# A two-helix minibinder against a SKP1-like protein

The target was a SKP1-like protein from rosids, a member of the family that links F-box proteins to SCF ubiquitin ligases.

Target sequence: MASSTSKKVTLKSSDGVIFVVDEAVALKSQTIKNMIEDDCADGEIPIPGVTGNTLAKVLEFCTKHVDDKDDELPTKFKDWDANFAKVDQNTLYYLTLAANFLNIKSLLGLMCQTVADMIKGKSPEEIRKTFNIENDFTPEEEEEIRRENAWAFN

The site was a largely helical surface, and the starting binder, 70 residues long, laid two helices across it.

Starting binder sequence: DSEEDLERYEEILEALKKAYEAAKEALEELEEEGDPEDEDEIEQLKEFMLVLKIMIEYLEELIEEAKEKQ

Modelled complex:
């Protein structure tokens, strides 16, 4: 059901996936806000460097937090945020890059907390193993993941 | 509570810096060996270190802002 605002923004991921969202959701990204204010795209706003899989996760977060003040680390939806962040390490990597590029401070803060929690109490060697565990793909699988700019879930 | 937030931010920052140093050490070891089979791991470490640097800079900004509010 559309919101009472009826304003929609069309976003296009780097691999061509189209997302139509409420403008309020899109405006959680300062980068997208700047693009809208500059009238850079008539119709579709391209989001370079962010695959559809990653952008879908970003927009899910922005939708949940659409009414928040988001210049701080998130505290309002602790259980939801913790569950949202239960993704593999490569997805955390891509979400962090996307949050930084799209300038979504609350998402970047959540990624920071998640990574810190993963490494708390670990030795340097254990940290290396945590971030290398996803490296057993075949060359074909690696190419597909790189093309989509997302790591396949195991 | 701003004092609790500052302690939380600093704890996160310390953890991220620890991860950055661990990744840097691993990268130096792999580059010294020069094994071509490690090329993908080296690239992944460099990308991870970039992510950690982004996070560290963000946390340092938050900590500075929190201290100004005191």
């Amino acid at each position: 059901m559309a919101s009472s605002t009826s304003k929609k923004v069309t976003l296009k991921s780097s691999d061509g996936v189209i997302f139509v969202v409420d403008e309020a959701v899109a405006l959680k990204s300062q980068t997208i806000k700047n693009m809208i204010e500059d009238d850079c795209a008539d119709g579709e706003i391209p989001i370079p460097g962010v695959t559809g899989n990653t952008l879908a996760k970003v927009l899910e977060f922005c939708t949940k937090h659409v009414d928040d003040k988001d210049d701080e680390l998130p505290t309002k939806f602790k259980d939801w945020d913790a569950n949202f962040a239960k993704v593999d390490q490569n997805t955390l990597y891509y979400l962090t890059l996307a949050a930084n590029f799209l300038n979504i401070k609350s998402l970047l803060g959540l990624m920071c907390q998640t990574v810190a929690d993963m490494i708390k109490g670990k030795s340097p060697e254990e940290i290396r193993k945590t971030f290398n565990i996803e490296n057993d793909f075949t060359p074909e699988e690696e190419e597909e993941i790189r093309r989509e700019n997302a790591w396949a879930f195991n | 509570d701003s004092e609790e937030d500052l302690e939380r931010y600093e704890e996160i920052l310390e953890a991220l810096k620890k991860a950055y140093e661990a990744a840097k050490e691993a990268l130096e070891e792999l580059e010294e060996e020069g094994d071509p089979e490690d090329e993908d791991e080296i690239e992944q470490l460099k990308e991870f270190m970039l992510v950690l640097k982004i996070m560290i800079e963000y946390l340092e900004e938050l900590i500075e802002e929190a201290k100004e509010k005191q």

The binder's first helix ran past target C112, A116, I119 and I127, while its second lay against Y93, T96, L108, V115 and F131. All structures and binding effects here are computed predictions, not experimental observations. In each round, a script made changes to the best design so far.

## Around target Y93, N100 and I127

In round 1, E47A left the modelled interaction essentially unchanged. Binder E47 had rested against target Y93, and alanine made no lasting contact, but binder F48 now touched that ring and may have compensated. The change was not kept.

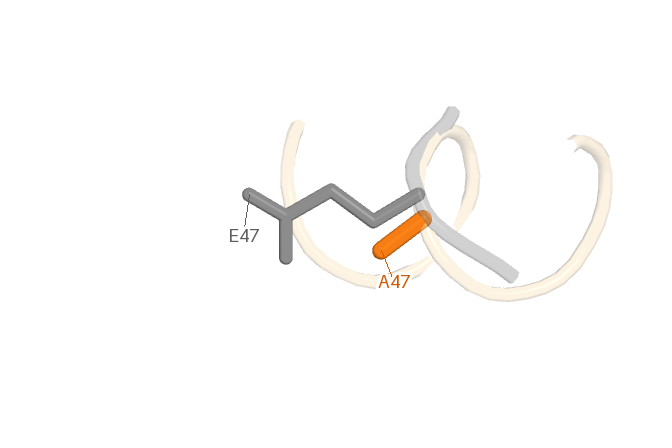
Close-up of E47A with no target residue near enough to draw; in the close-ups, old side chains are gray, new ones orange and target residues blue. Each close-up shows one of several predicted models, with close polar atoms joined by dashes; some don't hold up in repeat predictions, and the text doesn't count them.

I54Y, in round 2, made the modelled interaction weaker. The isoleucine had sat against target N100, whereas the tyrosine variant could not be placed reliably. The ring may have been too bulky for that spot.

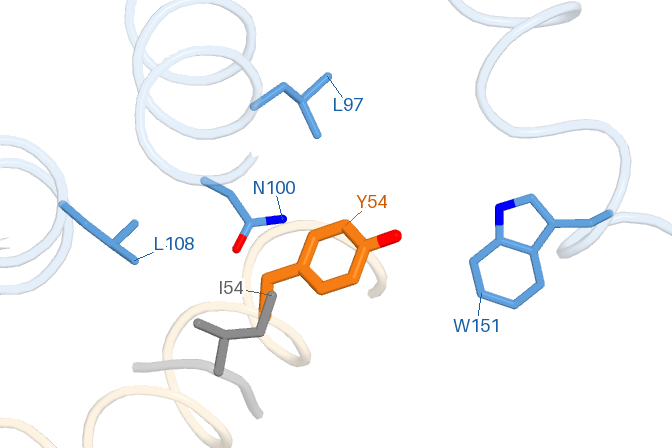
I54Y beside target L97, N100, L108 and W151.

Round 3 tried A19G+I54L, and the modelled interaction stayed about level. Leucine preserved the contact with target N100, while glycine only grazed target I119, which alanine had leaned against. The starting design remained the best design so far.

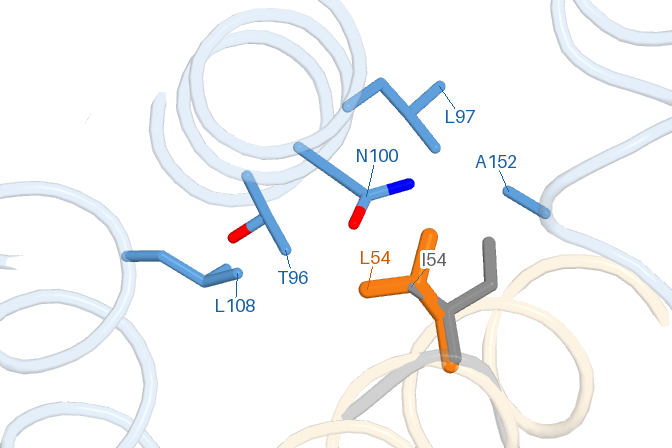
I54L with target T96, L97, N100, L108 and A152.

With K18Y+Q44R+I54V in round 4, the modelled interaction got stronger. Binder Y18 gave up the lysine's hydrogen bond to the target K122 backbone but lay against P124 as well as I127. R44 lost the glutamine's hydrogen bond to target N135, V54 still met N100, and binder F48 gained Y93 and I127. Broader nonpolar contact may have helped, though no change was tested alone. This became the best design so far.

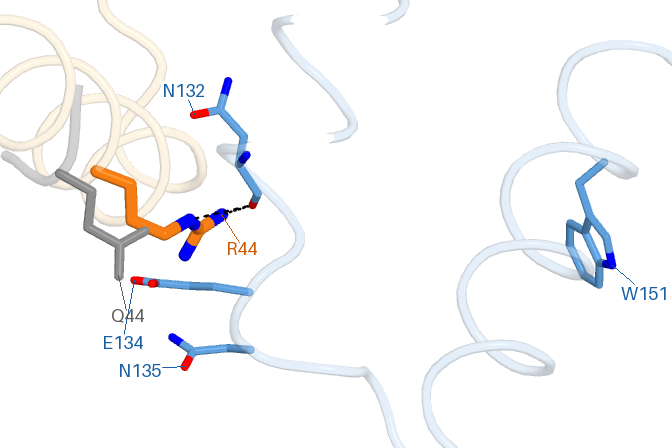
Q44R near target N132, E134, N135 and W151.

## The nonpolar face from target L108 to F131

The modelled interaction became much weaker with L45W+F48Y in round 5. Binder L45 had touched target N132, and F48 had nestled among Y93, I127 and F131. No dependable pose emerged, so crowding by the tryptophan or a poorly accommodated hydroxyl were only possible explanations.

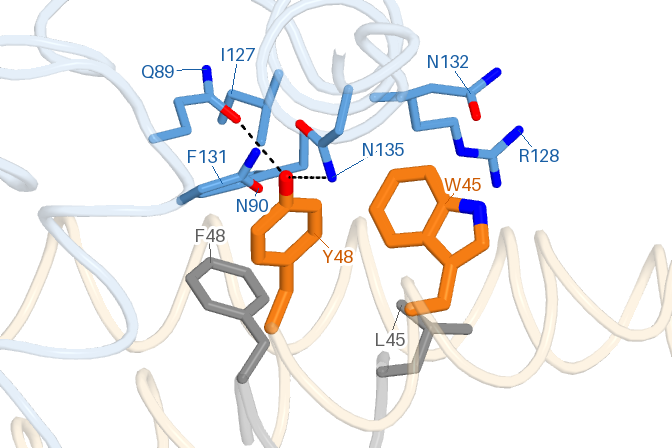
L45W+F48Y with target residues including I127, R128, F131 and N132.

Round 6, A19Y+A22K+L52Q, also weakened the modelled interaction greatly. The binder alanines had fitted against target I127 and P124, and L52 had brushed V115. The variant's position was uncertain; large side chains may have held the first helix away, or glutamine may have disturbed the binder's core.

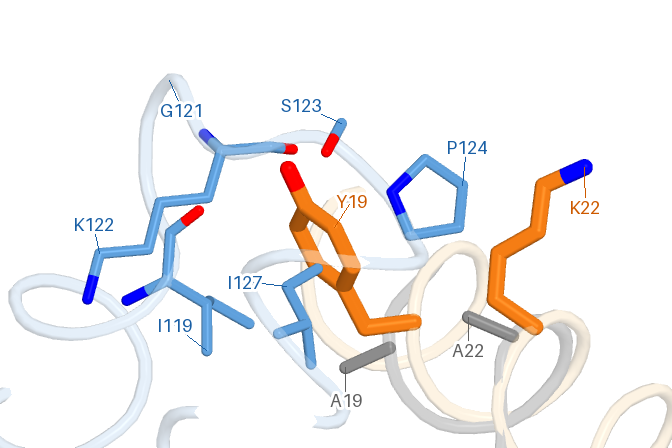
A19Y+A22K laid onto the earlier pose, near target I119, K122, P124 and I127.

Y58A alone gave a weaker modelled interaction in round 7. The tyrosine had hydrogen-bonded to the target K105 backbone and covered K105, L108, G109 and C112. Alanine reached only L108, the binder shifted, and its L59 lost C112. The tyrosine therefore appeared to anchor this end of the interface.

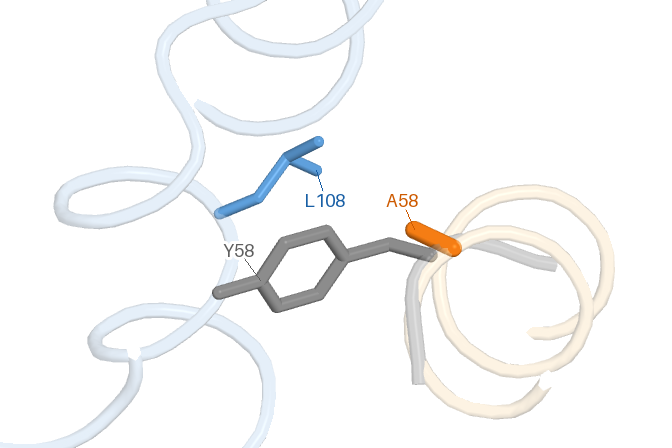
Y58A beside target L108.

In round 8, A15L+E33R made the modelled interaction much stronger. Binder A15 had touched target I119; leucine instead lay along K120, and binder Y18 gained a hydrogen bond to the K122 backbone. E33 had lacked a steady partner, and R33 sat near the like-charged target R128, which did not explain the gain. Better packing by leucine was plausible but not isolated. Both changes were carried forward.

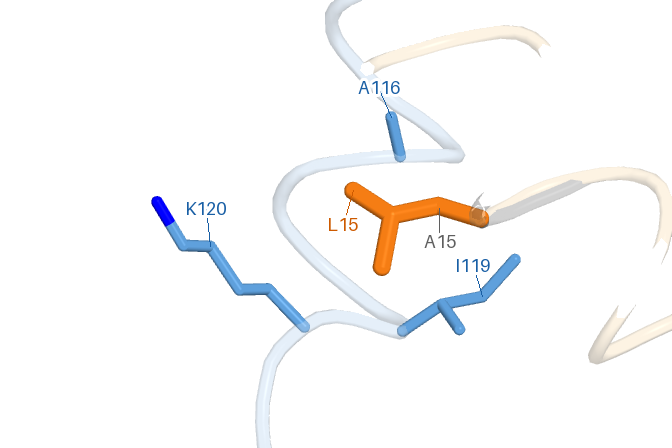
A15L with target A116, I119 and K120.

## The polar edges and the patch at target V115

Y9K+E41S+R44F followed in round 9, leaving the modelled interaction far weaker. Binder K9 kept target L73 and added a salt bridge to E72. However, S41 lost the glutamate's salt bridge to target R128, and F44 traded the arginine's hydrogen bonds to N90 and the F131 backbone for nonpolar contact with Y93 and F131. Those polar losses may have outweighed the gains.

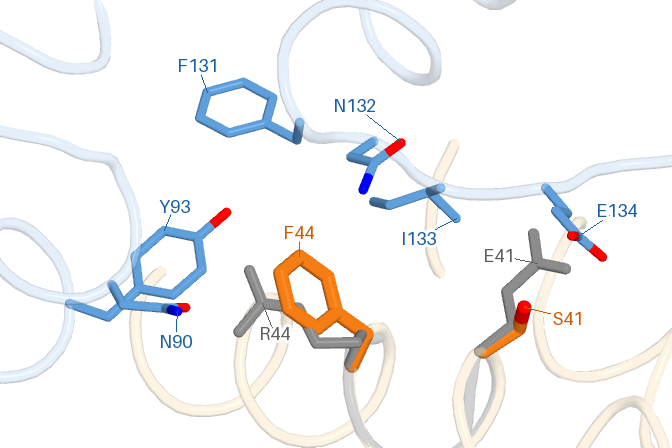
E41S+R44F near target N90, Y93, F131, N132 and E134.

Round 10 brought R8Y+L16N+M55Y and a much weaker modelled interaction. Binder Y8 retained a hydrogen bond to target Q113, and Y55 added hydrogen bonds to T96 and the M111 backbone. But N16 lost the leucine's contact with target V115, binder I12 lost C112 and Q113, and Y58 lost its hydrogen bond. A polar amide and a bulky ring may both have suited this nonpolar patch poorly.

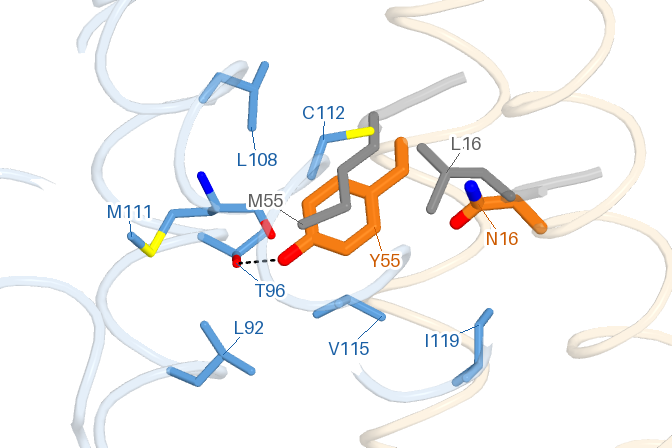
L16N+M55Y with target residues including T96, M111, C112 and V115.

## Beside the target loop from N132 to F137

For A22S+E41K+F48Y, in round 11, the modelled interaction weakened sharply. Binder S22 only skimmed target P124, K41 met E134 in place of R128 and N132, and Y48 kept F131 but lost Y93 and I127. The binder moved, and its Y18 lost the backbone hydrogen bond. F48Y had now featured in two large losses, though never alone.

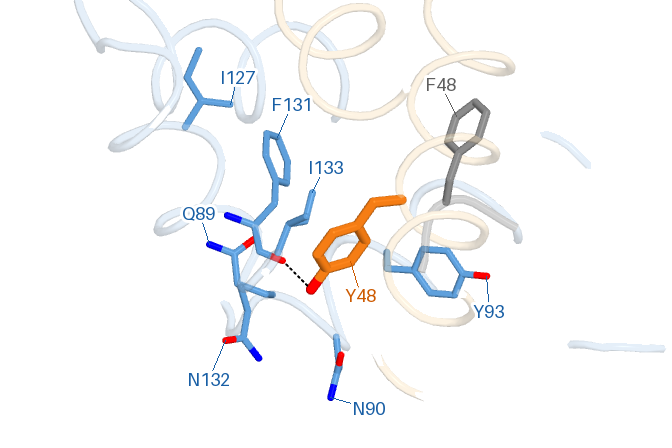
F48Y among target residues including Y93, I127, F131 and I133.

E41T strengthened the modelled interaction in round 12. Threonine exchanged the salt bridge to target R128 for a hydrogen bond to the E134 backbone. The pose shifted, bringing binder Y18 and the A22 backbone into contact with target N149, and binder D5 against T75. The salt bridge thus seemed dispensable, and its loss alone was unlikely to explain rounds 9 and 11. This variant became the best design so far.

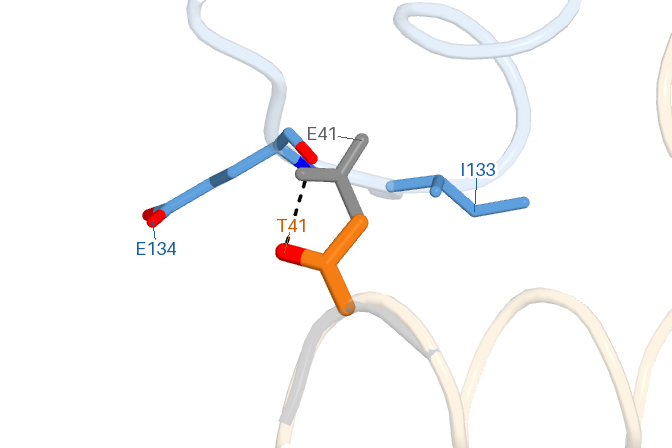
E41T beside target I133 and E134.

In round 13, E29D+E47Q+F48H produced a far weaker modelled interaction. The shorter D29 no longer reached target F137 or E141, and Q47 left Y93. H48 hydrogen-bonded to target Y93 and the F131 backbone but lost I127 and I133, and the pose moved. Since E47A had been tolerated earlier, suspicion fell on positions 29 and 48.

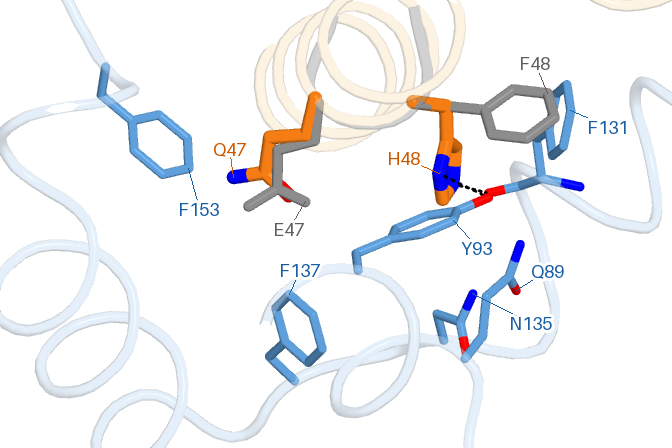
E47Q+F48H with target residues including Q89, Y93, F131 and F137.

## Along the binder's helices

L16K+K69M, round 14, weakened the modelled interaction severely. Binder L16 had lain against target V115 and A116, while K69 had no regular partner. The variant gave no trustworthy pose, but a charge on that nonpolar patch seemed the likelier cause, consistent with the loss accompanying L16N.

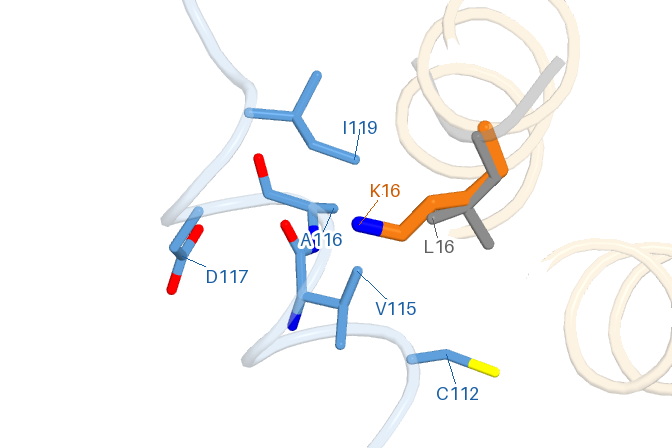
L16K laid onto the earlier pose, near target C112, V115, A116 and I119.

The modelled interaction held about steady with E65K in round 15. The glutamate had hardly reached target K105, and lysine placed a like charge nearby, perhaps exposed enough to matter little. It was not kept.

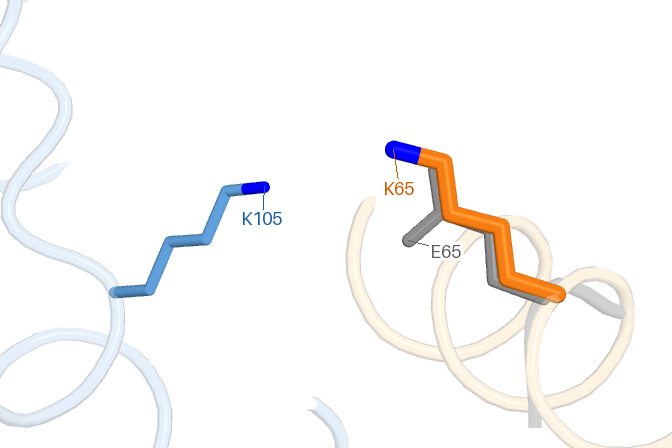
E65K beside target K105.

Round 16, E10Q+E25S+A26E, made no appreciable difference to the modelled interaction. Binder position 10 stayed clear of the target. S25 gave up contact with target I145 but removed a like charge beside E148, while E26 kept F137, reached I145 and formed a salt bridge with R128. Gains and losses may have cancelled, and these changes were dropped.

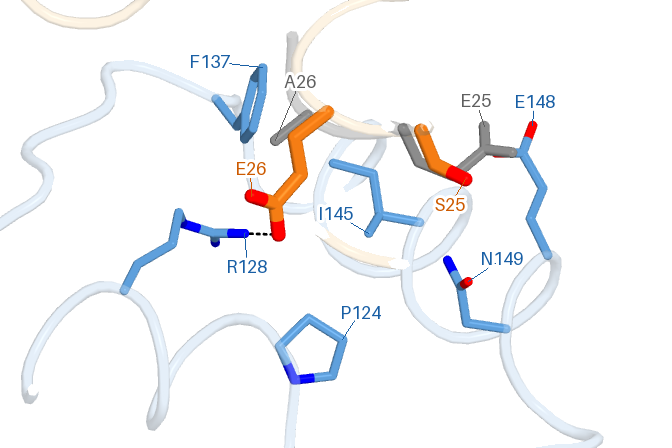
E25S+A26E near target R128, F137, I145, E148 and N149.

## The complete interface

The best design overall came from round 12 and carried A15L+K18Y+E33R+E41T+Q44R+I54V. Its modelled interaction was much stronger than the starting design's, and its interface was predicted with confidence. In this pose, binder R33 formed salt bridges with target D136 and E141.

Final binder sequence: DSEEDLERYEEILELLKYAYEAAKEALEELEERGDPEDEDTIERLKEFMLVLKVMIEYLEELIEEAKEKQ

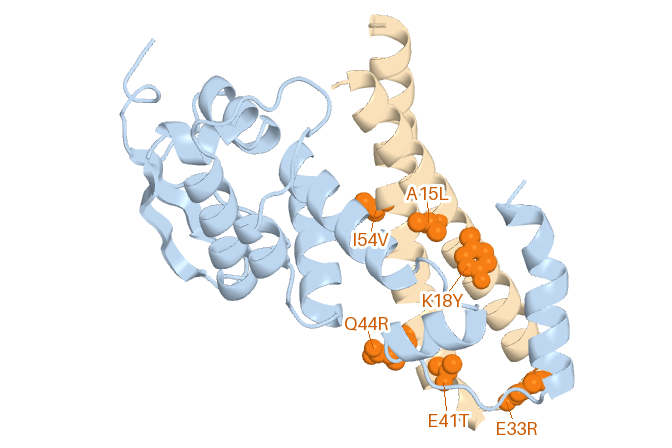
The final complex, with the target pale blue, the binder pale orange and side chains that differ from the start as orange spheres.

The predictions favored a nonpolar center: binder I12, L16 and M55 over target C112, V115 and A116, and F48 among Y93, I127, F131 and I133. They favored small residues at binder positions 19 and 22 and an aliphatic one at 54. Around this center they favored hydrogen bonds to the target backbone, from Y58 to K105, T41 to E134, Y18 to K122 and R44 to F131, along with L15 against K120 and R33 near the acidic residues. Only Y58 and T41 among these were supported by single changes.

The predictions disfavored removing the ring at binder position 58 or putting tyrosine at 54. With less certainty, because the changes came in groups, they disfavored polar or charged residues at 16, tyrosine or histidine at 48, and added bulk at 19, 22, 45 and 55. Extra hydrogen bonds did not rescue the variants that gave up nonpolar contacts at the center.